Reading substitutions in a minibinder against an S4 domain protein

The target is a bacterial RNA-binding S4 domain-containing protein: MNSVEHREIRLDQFLKVEGLVGTGGQAKLLIQAGEVLVNGQIETRRRRKLDPGDVVQWGVVRVVVAAPLEGTENRP

The starting minibinder has 89 residues: HIRYFQRIINTEVEGYRYRIIFTAPINTKILDFAFYQLKGIRKAWKAMLKRAKKKGSKEKIEALIFVIKELKKTIKEIDKLRKEEKKLQ

A model of the two together, with the target as the first chain:
């Protein structure tokens, strides 16, 4: 029940939201070229769903998907 | 001996928080790649700022300006390290 309040984000959306790319098309190209790692593994599926704690890496940039603050789930 | 560059930028956009970690061994080829990658990232954030200036809140605009400034500082720092590493090689 409480897991459905978490807004799921896809890898291509994540790259755009984090400002790593300017467009979804750019995200698609990077992902499908094998340039993006999720938890150390090449991921070519742009619709890969990400969970809190996942580590997304492209080149020298690593971004950890944020977890909600402990003790509460106050996201919509 | 291997030295590394690390920089952490905390970003808070629309109530959601992400941490961006830059980690690279100090090596001229890797720092060159990082230089170009970060310039592309800054371009994406500048596009976000242009859109926010048309219809975003003042708070959103200032947050985006802050991140763009941090990116510029990081790019400048990488360029300095890149030049220093070339002198040692």
């Amino acid at each position: 029940m409480n897991s459905v309040e978490h807004r799921e984000i896809r890898l291509d959306q994540f790259l755009k939201v984090e400002g790593l790319v300017g467009t979804g098309g750019q995200a698609k190209l990077l992902i499908q070229a094998g340039e993006v790692l999720v938890n150390g593994q090449i991921e070519t599926r742009r619709r890969r769903k990400l969970d809190p704690g996942d580590v997304v890496q492209w080149g020298v940039v690593r971004v950890v998907v944020a977890a909600p603050l402990e003790g509460t789930e106050n996201r919509p | 001996h291997i030295r590394y560059f690390q920089r952490i930028i905390n970003t808070e956009v629309e109530g959601y928080r992400y941490r961006i970690i830059f980690t690279a061994p100090i090596n001229t080829k890797i720092l060159d790649f990082a230089f170009y990658q970060l310039k592309g990232i800054r371009k994406a954030w500048k596009a976000m700022l242009k859109r926010a200036k048309k219809k975003g809140s003042k708070e959103k605009i200032e947050a985006l300006i802050f991140v763009i400034k941090e990116l510029k500082k990081t790019i400048k720092e990488i360029d300095k390290l890149r030049k220093e590493e070339k002198k040692l090689q």

The site includes a target strand from Val61 to Val64, the turn leading into it from Trp58, and a helix end and loop from Val17 to Gly22. Target Val4, Arg7 and Ala66 to Pro68 extend this surface. The starting binder, our first parent sequence, has no reliable pose on it. All structures and binding effects here are computed, and none has been tested by experiment.

1. Problem: Consider Q37L, in the binder's first helix. Does it raise, lower, or preserve predicted binding? Solution: It lowers it, so Gln37 stays. Neither version has a dependable pose, so contacts cannot tell us why, though leucine gives up an amide that can form hydrogen bonds.

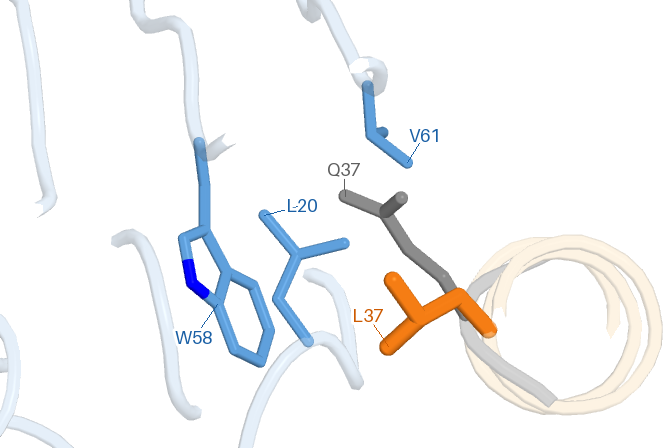
Q37L near target Leu20, Trp58 and Val61, with the old binder overlaid on the new pose, the old side chain gray, the new orange and target residues blue. Each close-up shows one of several predicted models, with close polar atoms joined by dashes; the text follows the consensus of the predictions, so the two can differ.

2. Problem: Is F33Y, in the same helix, likely to strengthen binding? Solution: No, it is probably neutral. The ring gains a hydroxyl, but the binder's placement remains uncertain, and the parent sequence is unchanged.

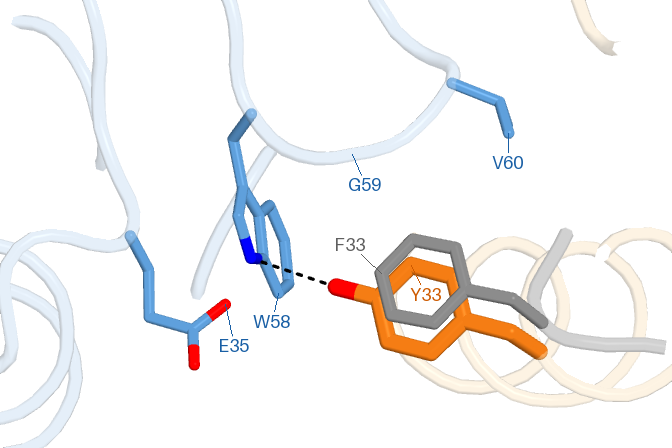
F33Y with target Glu35, Trp58, Gly59 and Val60.

3. Problem: Does a variant with I20L in the binder's second strand and W45T in its first helix lose affinity? Solution: Yes, predicted affinity falls, and both substitutions are dropped. With two changes and no trustworthy pose before or after, we cannot assign the loss to either.

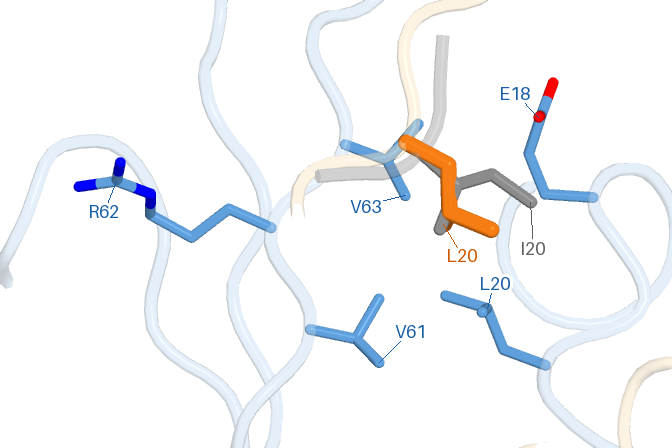
I20L with target Glu18, Leu20 and Val61 to Val63.

4. Problem: Assuming the first-helix variant A44N were built, would it beat the parent sequence at binding? Solution: Most likely, yes, and by a wide margin. The binder now takes a well-defined pose, with Asn44 resting against target Gly19 and Val21 and hydrogen-bonding to the Gly19 backbone. A short polar side chain plausibly suits this loop's exposed backbone, to which alanine's methyl offers no partner. A44N is carried forward.

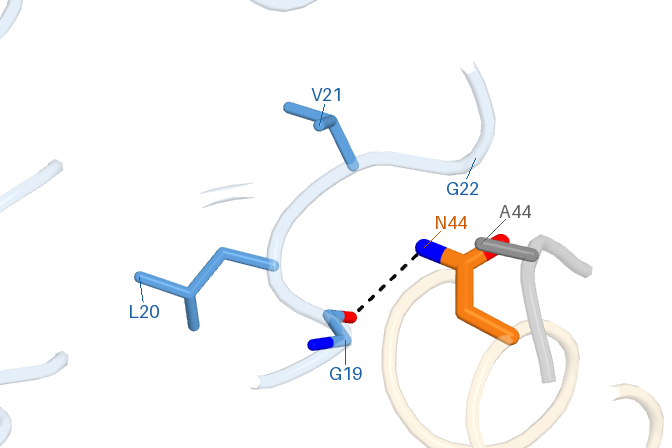
A44N beside target Gly19 to Gly22.

5. Problem: Do Q37Y and I41N, together in the first helix, weaken binding? Solution: Yes, severely in the prediction, and neither is kept. In the parent sequence, Gln37 lies against target Trp58 and hydrogen-bonds to the backbone of Trp58 and Val60, while binder Ile41 covers target Leu20 and Val61. The variant has no settled pose. Replacing the amide with a ring, or putting a polar group on a hydrophobic patch, could each contribute.

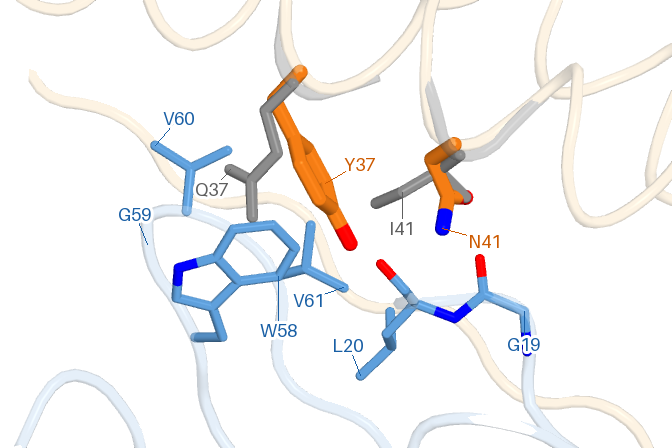
Q37Y and I41N overlaid on the earlier pose, near target Leu20, Trp58, Val60 and Val61.

6. Problem: Does the binder bind better with I30V and F33M in its first helix? Solution: No, it is predicted to bind worse, and the parent sequence stands. Binder position 30 only grazes target Val60 either way, whereas Met33 loses the contact Phe33 makes with target Gly59. A flat ring may lie better on glycine, but this step does not separate the substitutions.

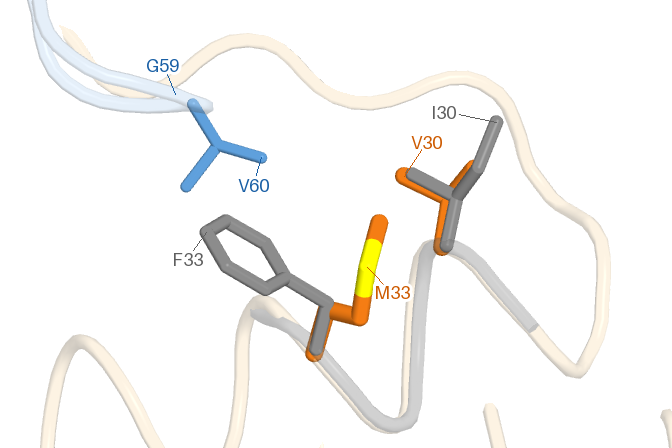
I30V and F33M with target Gly59 and Val60.

7. Problem: Consider R17V with F22I, both in the second strand. Do they raise, lower, or preserve binding? Solution: They raise predicted binding, and both join the parent sequence. Binder Arg17 only brushes target Ala66, Leu69 and Glu73; Val17 sits against Leu69 and forms a backbone hydrogen bond with Ala67. Binder Glu12 and Gly15 also engage target Leu69, and binder Tyr16 reaches target Val4. Binder Ile22 merely skims target Val60 and Val61, where Phe22 presses on Val61. Both new residues favor strands and may steady this edge, though neither earns the credit alone.

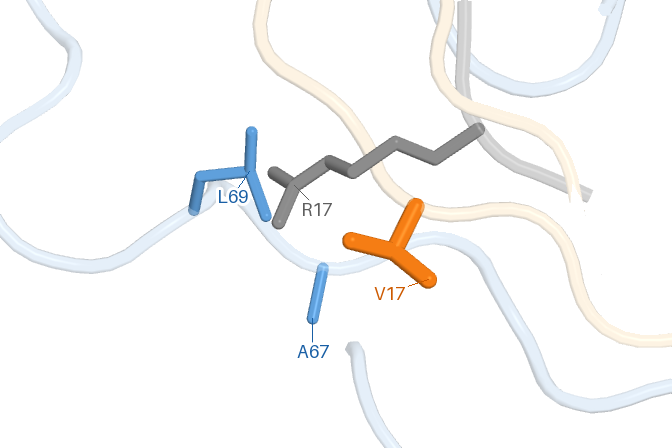
R17V near target Ala67 and Leu69, with the old binder overlaid on the new pose.

8. Problem: Is Y16A in the second strand, with R51L in the first helix, likely to strengthen binding? Solution: No, the pair is probably neutral and is not kept. Binder Tyr16 contacts target Val4, Arg7 and Ala66 to Pro68, hydrogen-bonding to Arg7. Ala16 holds none of these, and two neighboring backbone hydrogen bonds to the target disappear. Binder position 51 makes no lasting contact either way. The contacts do not explain why so much loss is tolerated.

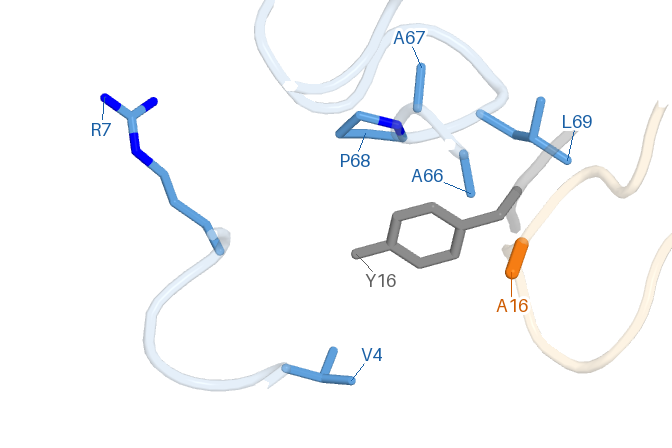
Y16A with target Val4, Arg7 and Ala66 to Leu69.

9. Problem: Does the N44M variant lose affinity for the target? Solution: Yes, computed affinity is lost, so Asn44 stays. Methionine touches target Gly19, Val21 and Gly22 but lacks the hydrogen bonds asparagine now makes to the Gly19 and Val21 backbone. Contacts with target Val4 and Leu69 also drop away. A long nonpolar side chain seems ill suited to this loop.

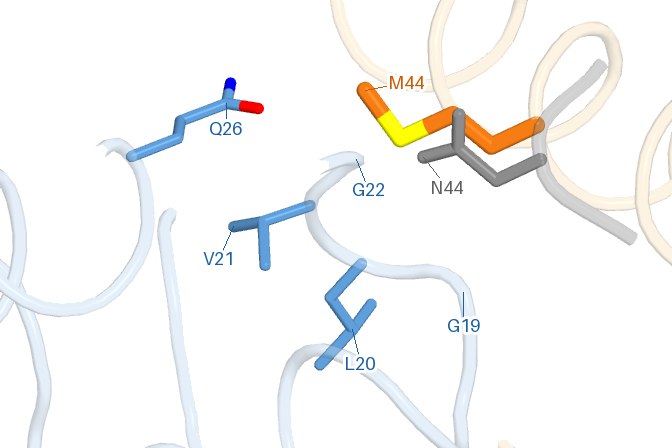
N44M with target Gly19 to Gly22 and Gln26.

10. Problem: If the second-strand variant I22R were built, would it outbind the parent sequence? Solution: Probably not; it is expected to fall far short, and Ile22 remains. Isoleucine makes only light contact with target Val60 and Val61, yet with arginine the binder cannot be placed reliably. A long, charged side chain is presumably hard to accommodate beside these valines.

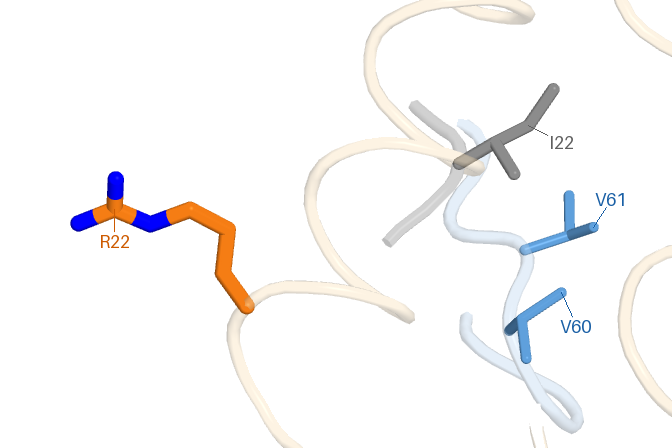
I22R overlaid on the earlier pose, near target Val60 and Val61.

11. Problem: Does I41T, in the first helix, weaken binding? Solution: No, modeled binding looks unaffected, and the parent sequence stands. Threonine gives up isoleucine's packing against target Leu20 and Val61 and just reaches Gly19, while binder Tyr18 gains contact with target Glu18. That packing appears dispensable. This casts suspicion on Q37Y in step 5, although asparagine need not behave like threonine.

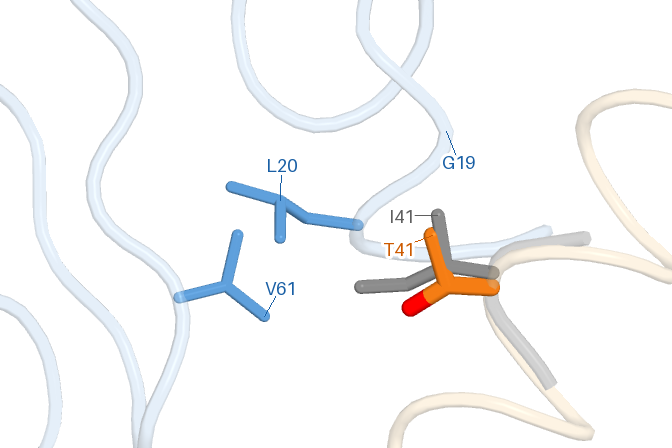
I41T with target Gly19, Leu20 and Val61.

12. Problem: Does the binder bind better with M48W, farther along that helix? Solution: No, the prediction is worse, and Met48 stays. Methionine lightly touches target Val17, Glu18 and Gly19. Tryptophan settles against Val17, but contacts elsewhere with target Val4 and Leu69 are lost. The bulky ring may shift how the binder sits.

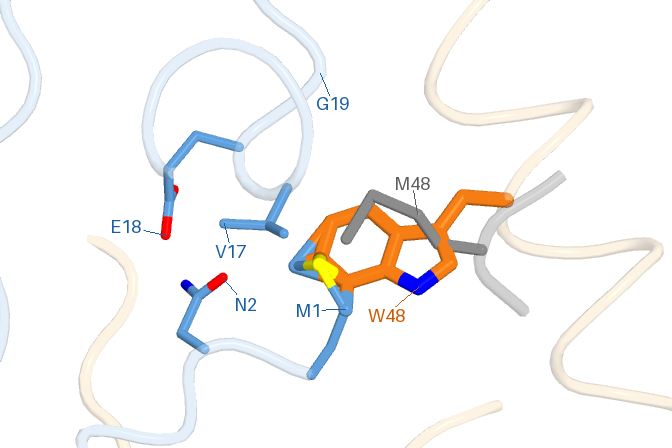
M48W with target Met1, Asn2 and Val17 to Gly19.

13. Problem: Consider N44T together with K60L in the second helix. Do they raise, lower, or preserve binding? Solution: They preserve predicted binding and are not adopted. Binder Thr44 still meets target Gly19, without asparagine's hydrogen bonds. Binder Leu60 loses lysine's contact with target Met1 and hydrogen bond to Asn2. Given alanine and methionine at position 44, being small and polar may matter more than particular bonds, though threonine is not tested alone.

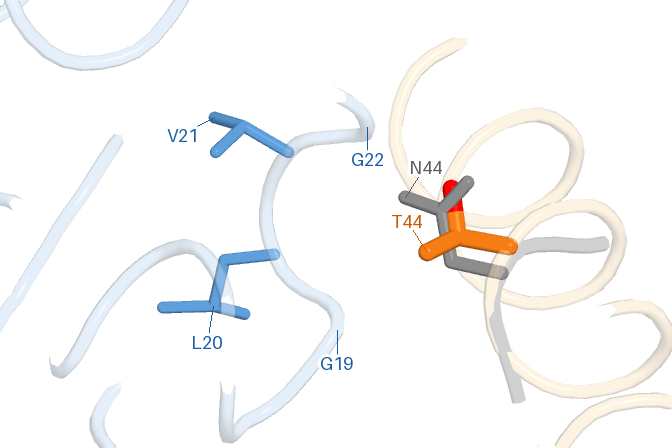
N44T beside target Gly19 to Gly22.

14. Problem: Is K60S alone likely to strengthen binding? Solution: No, it is probably neutral, and Lys60 stays. Serine, like leucine, lets go of target Met1 and Asn2. Contacts with a potentially mobile chain end seem to be worth little here.

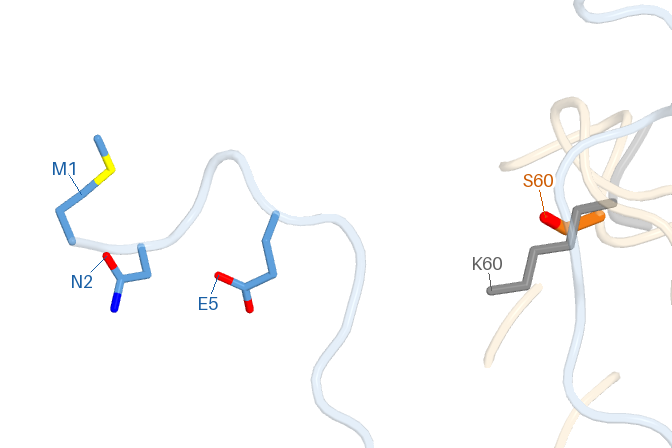
K60S with target Met1, Asn2 and Glu5.

15. Problem: Does the first-strand variant E12L lose affinity? Solution: Yes, predicted affinity drops sharply, and Glu12 is retained. Glutamate leans on target Leu69, while the variant has no dependable pose. That contact hardly explains so large a loss; the charge may matter, or the binder's own fold may suffer.

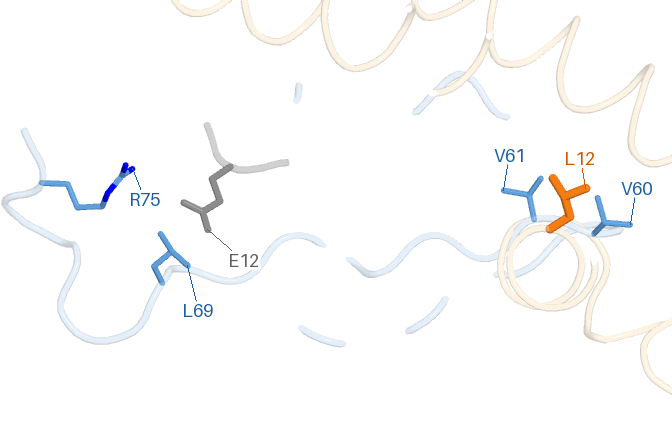
E12L overlaid on the earlier pose, with target Val60, Val61, Leu69 and Arg75.

16. Problem: Assuming T11Y were built into the first strand, would the variant beat the parent sequence at binding? Solution: Most likely, yes, and it is kept. Binder Thr11 grazes target Met1, whereas Tyr11 grazes target Glu18. Such faint contacts leave the gain unexplained.

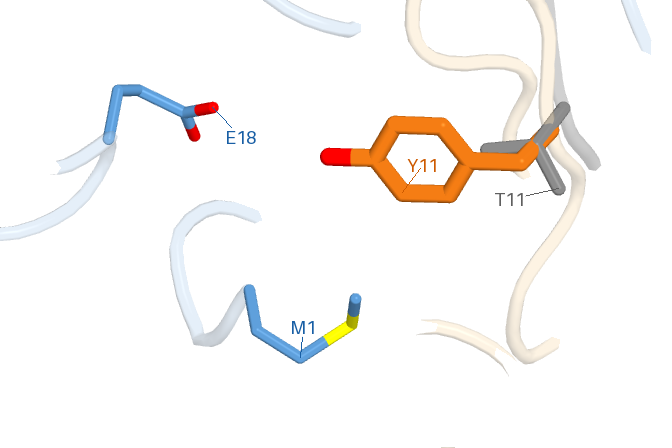
T11Y with target Met1 and Glu18.

The best design carries T11Y, R17V, F22I and A44N, and is predicted to bind far better than the start: HIRYFQRIINYEVEGYVYRIIITAPINTKILDFAFYQLKGIRKNWKAMLKRAKKKGSKEKIEALIFVIKELKKTIKEIDKLRKEEKKLQ

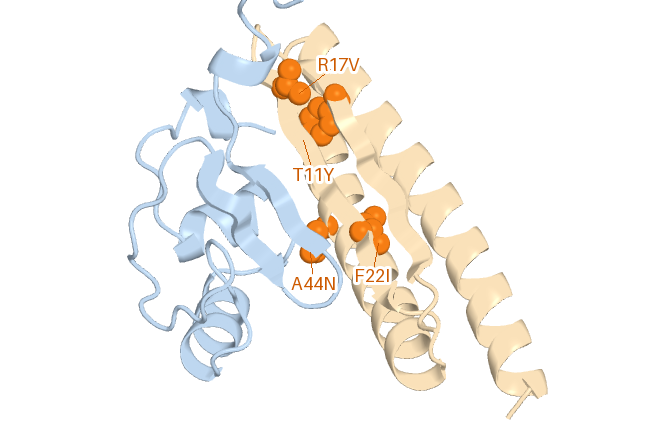
The whole final complex, with the target pale blue, the binder pale orange and side chains that differ from the start as orange spheres.

What does this target want? The predictions favor a strand and a helix working together. Binder Arg19, Ile21 and Thr23 pair backbone to backbone with target Val64, Arg62 and Val60, while binder Ile20 meets target Val63. Binder Tyr16 and Tyr18 cover target Val4 and Ala66, though Tyr16 appears replaceable. Along the helix, the predictions favor an aromatic ring at binder position 33 over target Gly59, glutamine at 37 to bond with the turn's backbone, and a small polar residue at 44, with asparagine best supported, against the target's Gly19 loop. Binder Trp45 adds a hydrogen bond to the target Glu18 backbone.

In the binder's strands, they also favor tyrosine at 11, glutamate at 12, and the branched hydrophobic pair Val17 and Ile22. Binder position 41 tolerates threonine, and 60 is permissive. They argue against leucine at binder position 12 or 37, arginine at 22, methionine at 44 and tryptophan at 48.